A minibinder for a fungal Fe2OG dioxygenase domain-containing protein

The starting design is a 70-residue minibinder whose three helices sit against helices and loops of its target, an Fe2OG dioxygenase domain-containing protein from Sordariomycetes.

Starting design: SLSGLTEEDIFLIFMAARDYVGKEKVDDLIMRMIEIADASDDDDDDDDDDDDEAGSEIIALLEEILALLR

Target: MGSSGSESAAGPSPSSSSVSRVNLPPSLEARRIPGLPRAAYYIANFITEEEEQAILHKVETAPKARWRQLTHRRLQTWPSDLIKDTLVDARPLPDWLEKPVVARLLSIPVDDTEHSNDESQPRHIFAESPHGRPNHVLINEYPPNTGIMPHKDGLAYYPVVCTVSLGASLCLNLYRSKDDGALDPNPVWRVLQEPRSLLITTGELYTDYLHGIDPIAIDVDLSPDTVANWSLLGDSSAFESGINERKVRISLTYRDVLKVSKLGSKLGPMFKRP

Predicted structure:
Amino acid sequence: MGSSGSESAAGPSPSSSSVSRVNLPPSLEARRIPGLPRAAYYIANFITEEEEQAILHKVETAPKARWRQLTHRRLQTWPSDLIKDTLVDARPLPDWLEKPVVARLLSIPVDDTEHSNDESQPRHIFAESPHGRPNHVLINEYPPNTGIMPHKDGLAYYPVVCTVSLGASLCLNLYRSKDDGALDPNPVWRVLQEPRSLLITTGELYTDYLHGIDPIAIDVDLSPDTVANWSLLGDSSAFESGINERKVRISLTYRDVLKVSKLGSKLGPMFKRP
Amino acid sequence: SLSGLTEEDIFLIFMAARDYVGKEKVDDLIMRMIEIADASDDDDDDDDDDDDEAGSEIIALLEEILALLR
């Protein structure tokens, strides 16, 4: 039984994983991460290489004032920072953060039960959120040897986190929160986030677990037994050696901020006029 | 002064002031602006004429923030 992938794949696409179009699943449930305690979903190649490059260009050429430098990494917030858990800038996300990510995300129903509730639109992951869509993006830059301490995202957001990864892969760690608030130093799950992938975490993973990224240059011990989303990876062959040498990874974290101020709409007319 | 600033510039000024002056005082000023803006009218009304008073108070608070950056 000849492997059709070894010789006959000389055709249109072996030199590139980039495709002009993405193959979206029929539902998020078709990409559910097995073994995790609530709905968590992983879609490899959620955006194309061309889309990735266009977004990376906008991130890298953003005005200097948009970057905030932390000790070991830098970030951007769009449309603005939160102030006491409130989004003060109600302007729409810029087009390069809106398209293709938000429209594509909202086109995917959570499950295969299509229009059972008389809706003509799919019941997407934000269908029950206050604004029906993400209204805020946190952009983080992670060079090798950088990370983020284990944490919860807190109460400012509807409990759905949608993260698009760009440029490089890394492992996200999930930790059990001990009853006394102490962190168990060993993660209970590891999730590999590939470039152009979408990771969605909801429910119990939002409220009861911590997430973080180790500040290391090389992810190690990568296998089907140690990486929860191994079966959903777009290119598991890239990790057959059990390691991932980190490069600069950009994350786009989309969330729906619960409290939105009218301040932005009041400011707009003040500064648009001559 | 506020002359020549865009809406984007105002929010970037909030970020800078919070970083260089300190969140406690700057956030108090911004929260006062938020309270004024949220109390002035319904979200659906784009042509509200009472914005002159709310707008003047918001401008005064913006000027306070700019003074702190001096």

The binder's first helix reaches from target Ala65 and Arg66, across the stretch from Asp81 to Arg91, to Leu267 and Phe271. Its second helix lies against target Ile83, Lys84, Val88 and the region around Leu263, while its third meets target Leu263, Met270 and Phe271. All structures and binding outcomes here are computed, not measured.

Consider valine in place of the binder's Ile58. Does it raise, lower or preserve predicted binding? It lowers it. Ile58, on the third helix, rests against target Leu263 and Met270. Valine, one carbon smaller, reaches only Met270, and the binder's neighboring Ile59 loses its own contact with that methionine. The shorter side chain probably covers this hydrophobic patch less well. The starting design remains the current lead, from which the next mutant is made.

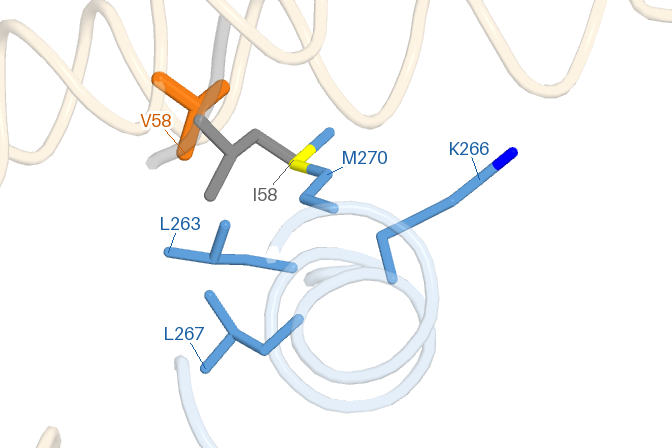
Valine in place of Ile58 near target Leu263 and Met270, with the old side chain gray, the new one orange and target residues blue. These views use one predicted model apiece and draw its polar contacts as dashes; only those that persist from model to model count as bonds in the text.

Is a colleague right to expect poorer binding from the mutant with methionine in place of Leu62? No, predicted binding is comparable. Leucine on the third helix lies against target Phe271, which methionine only grazes. Binder Ile59 gains contact with that ring, however, and may make up the difference. The current lead keeps leucine.

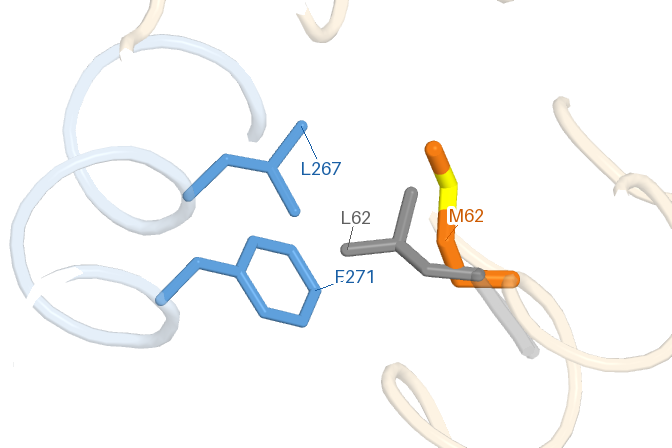
Methionine in place of Leu62, with target Leu267 and Phe271.

Is predicted binding better with phenylalanine in place of Ile34, or not? It is worse. On the second helix, isoleucine meets target Val88, Ser261 and Leu263. Phenylalanine keeps these partners and adds target Ile83 and Thr86, but more contact need not mean a better fit. The ring may be too bulky for the space, and it is not kept.

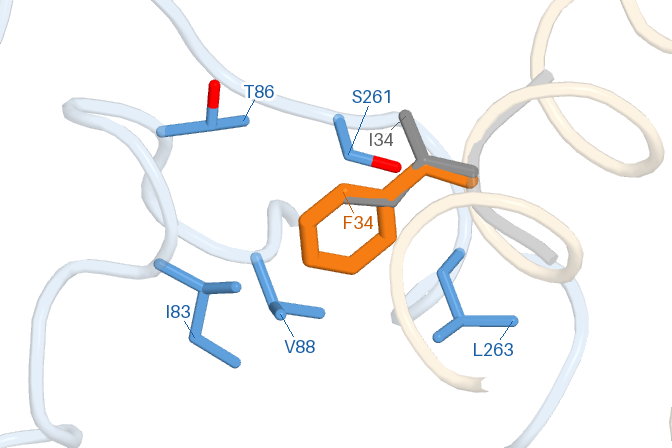
Phenylalanine in place of Ile34, among target Ile83, Thr86, Val88, Ser261 and Leu263.

Take valine in place of Asp41, in the binder's acidic loop. Does modelled binding rise, fall or hold? It holds. Aspartate only brushes target Lys262 and Lys266, whereas valine settles against Lys262. Trading a loose charge attraction for a small nonpolar contact may be an even exchange, and the current lead is unchanged.

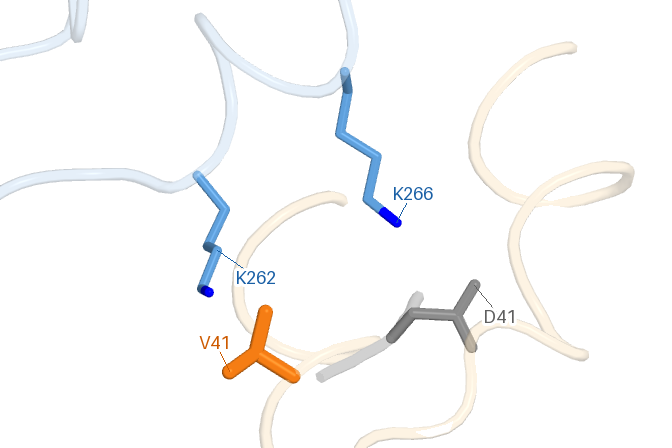
Valine in place of Asp41, with target Lys262 and Lys266.

A colleague expects isoleucine in place of Ala37 to weaken binding. Does the prediction agree? No, it is about level with the current lead. Alanine on the second helix touches target Leu263 and Lys266, and isoleucine also reaches Lys262. Meanwhile binder Asp38 loses its hydrogen bond to the backbone of that same Lys262, so gains and losses may cancel. Alanine stays.

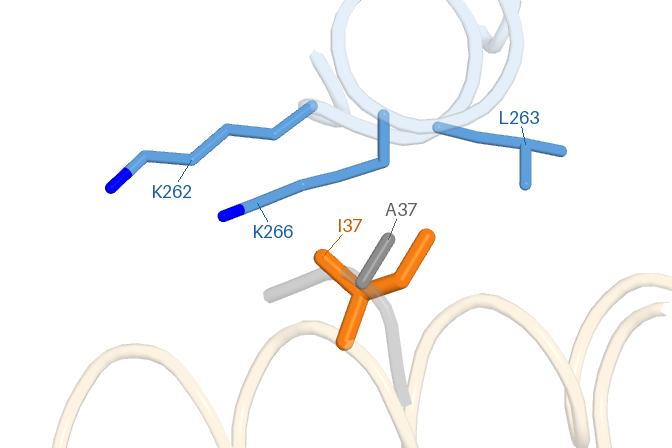
Isoleucine in place of Ala37, beside target Lys262, Leu263 and Lys266.

Does glutamate in place of Asp43 improve predicted binding, or not? No, it is essentially unchanged. Neither side chain makes lasting contact with the target from this binder loop, and both carry the same charge, so the interface probably sees little difference. The substitution is not carried forward.

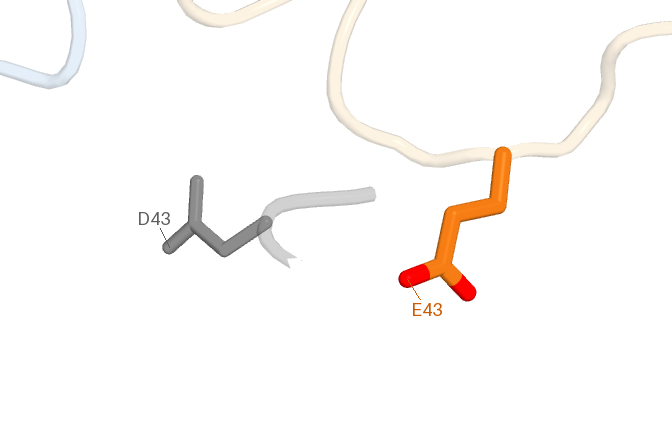
Glutamate in place of Asp43, with the old binder laid onto the new pose and no target residue near enough to draw.

Consider isoleucine in place of Leu12, on the first helix. Does it strengthen, weaken or preserve computed binding? It preserves it. Leucine touches target Ala65 and Arg66, while its isomer keeps only Ala65. Elsewhere, binder Asp27 gains contact with target Lys84. Packing against Arg66 seems dispensable here, though the current lead retains leucine.

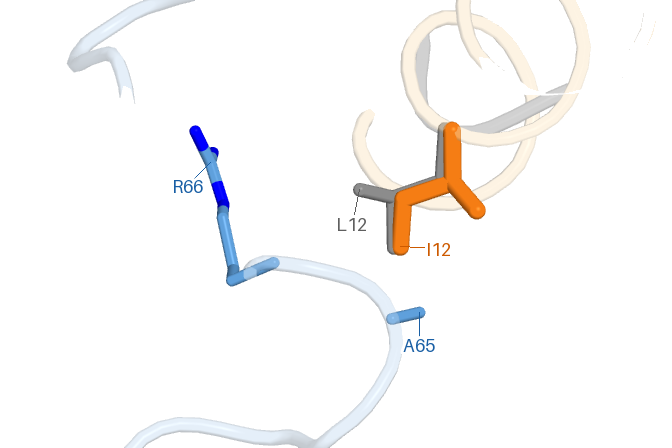
Isoleucine in place of Leu12, with target Ala65 and Arg66.

Is it true, as a colleague thinks, that alanine in place of Glu7 reduces predicted binding? No, the two designs are comparable. This first-helix glutamate leans on target Arg91 but also lies near the negative charge of target Asp89. Alanine sheds the likely repulsion along with most of the contact, which may explain the draw. Glutamate remains.

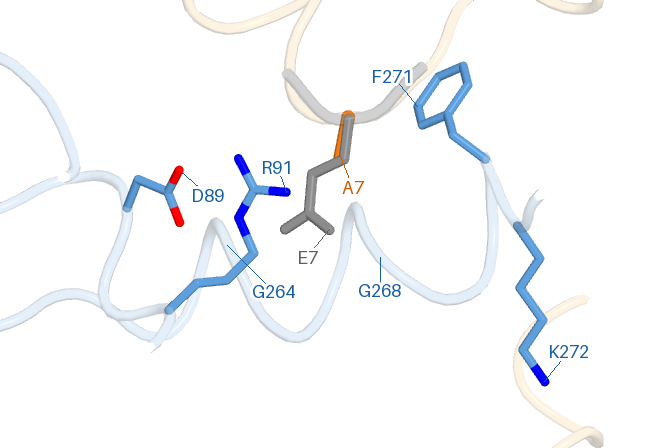
Alanine in place of Glu7, with target Asp89, Arg91, Gly268 and Phe271.

Is predicted binding better with lysine in place of Ile58, or not? It is far worse. The mutant cannot be placed reliably on the target, so its contacts are unknown. A plausible reading is that a charge is poorly tolerated where isoleucine covers target Leu263 and Met270. Together with the valine result, this suggests a need for enough nonpolar bulk, and Ile58 stays.

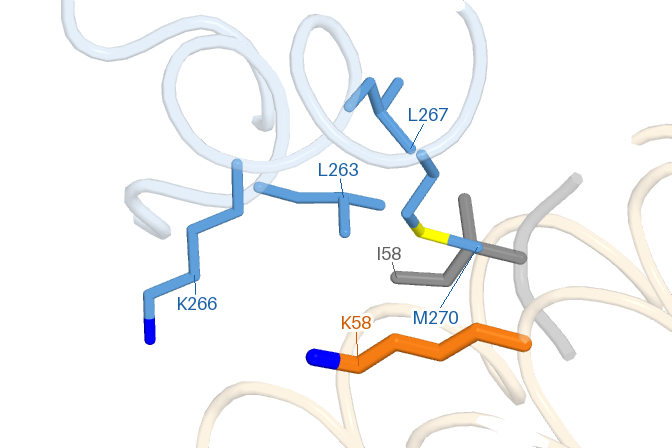
Lysine in place of Ile58, with target Leu263, Lys266, Leu267 and Met270.

Now take valine in place of Ile34. Does it raise, lower or preserve predicted binding? It raises it. Valine retains the contacts with target Val88, Ser261 and Leu263. Binder Ile30 now reaches Val88 too, and binder Glu7 and Phe11 meet target Gly264. Since phenylalanine fares worse here, a smaller side chain may let the surrounding surfaces settle together. This mutant becomes the current lead.

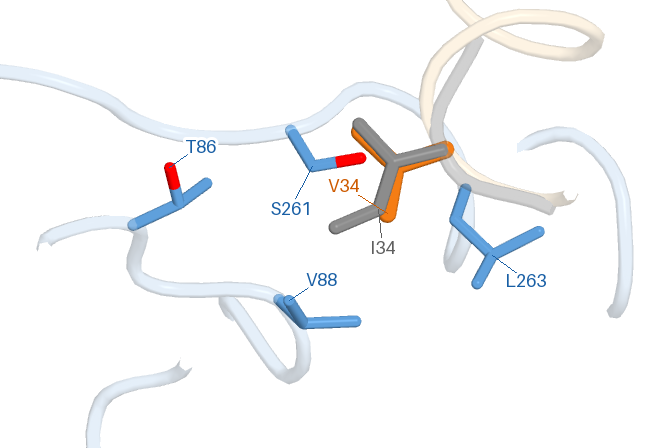
Valine in place of Ile34, among target Thr86, Val88, Ser261 and Leu263.

Would a colleague be right to expect weaker binding with arginine in place of Met15? No, it is predicted to bind more strongly. In the current lead, this first-helix methionine merely skims target Ala65. Arginine forms a salt bridge with target Asp81 and hydrogen bonds to target Thr77 and the backbone of Arg66. It also lies against target Arg68, but its polar partners appear to outweigh that like charge. Arg15 joins Val34 in the current lead.

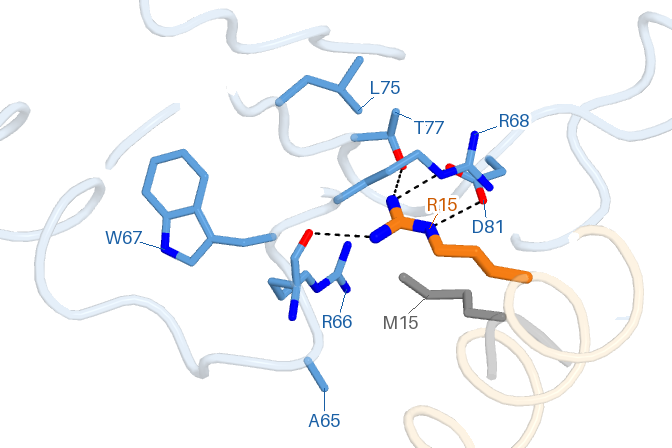
Arginine in place of Met15, with target Ala65, Arg66, Arg68, Thr77 and Asp81.

Is modelled binding better with tryptophan in place of Met31, or not? Better, yes. Methionine on the second helix contacts target Lys84, and tryptophan spans both Lys84 and Thr86. Its broad ring probably covers this target loop more fully, even though binder Asp27 loses touch with target Ile83 and Lys84. Trp31 is carried forward as well.

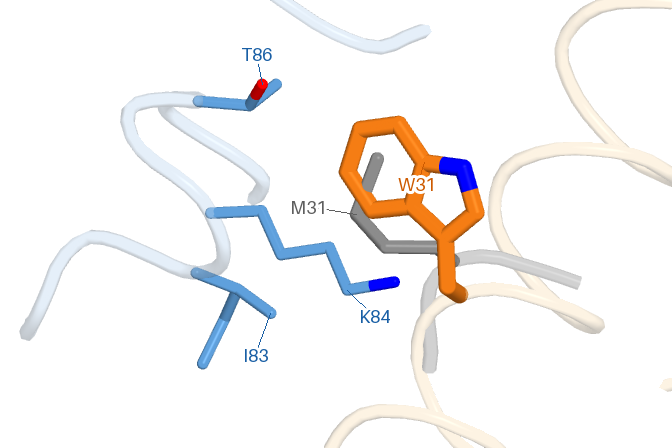
Tryptophan in place of Met31, beside target Ile83, Lys84 and Thr86.

Consider leucine in place of Phe11. Does predicted binding rise, fall or hold? It falls. From the first helix, phenylalanine touches target Ser80, Val88, Asp89 and Leu267, while leucine keeps only Asp89. Leucine is also hydrophobic, but it seems to lack the reach to bridge the target's loop and helix. The current lead keeps Phe11.

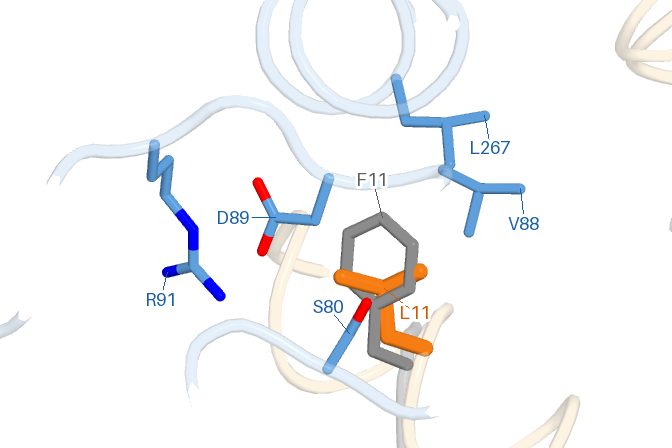
Leucine in place of Phe11, with target Ser80, Val88, Asp89 and Leu267.

A colleague suspects that threonine in place of Asp38 lowers predicted binding. Is that so? No, it is comparable. Aspartate on the second helix hydrogen-bonds to target Ser261 and the backbone of Lys262, while threonine loses these bonds and hardly reaches Lys262. A new salt bridge between binder Asp28 and target Lys84 may compensate. The substitution is not adopted.

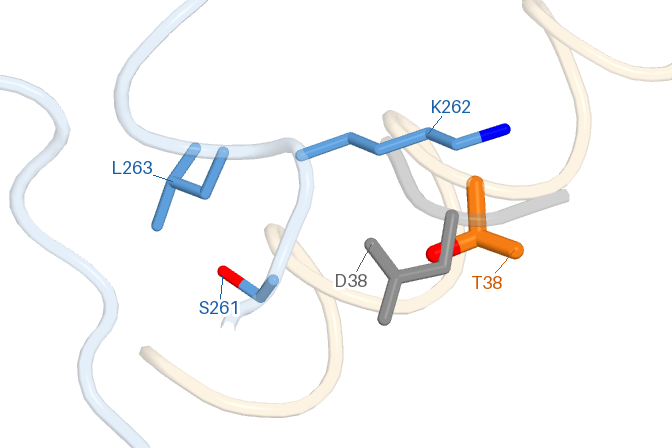
Threonine in place of Asp38, with target Ser261, Lys262 and Leu263.

The best design overall carries Val34, Arg15 and Trp31, and its predicted binding is far better than that of the starting design.

Final design: SLSGLTEEDIFLIFRAARDYVGKEKVDDLIWRMVEIADASDDDDDDDDDDDDEAGSEIIALLEEILALLR

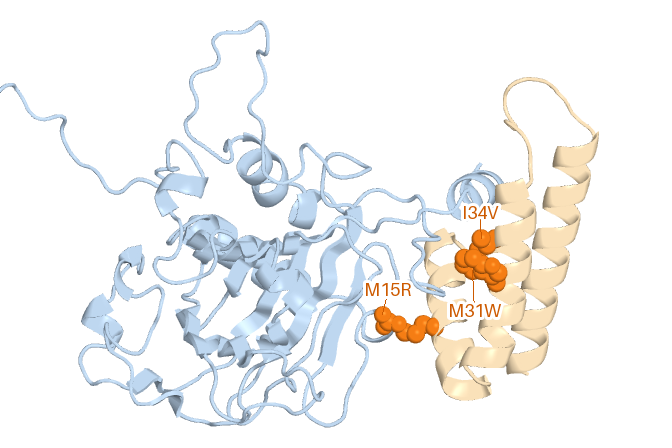
The whole final complex, with the target pale blue, the binder pale orange and the side chains that differ from the start as orange spheres.

Against this target, the predictions favor hydrophobic side chains sized to their sites. These are an aromatic ring at binder position 11 between target Val88 and Leu267, isoleucine at 58 over target Leu263 and Met270, a compact valine at 34 by target Ser261 and Leu263, and a broad tryptophan at 31 across target Lys84 and Thr86. They also favor arginine at binder position 15, where target Asp81, Thr77 and nearby backbone offer polar partners.

The changes to avoid in the binder appear to be shrinking position 11, shrinking or charging position 58, and adding bulk at 34. The substitutions tried at binder positions 7, 12, 37, 38, 41, 43 and 62 make little predicted difference, which suggests some freedom there.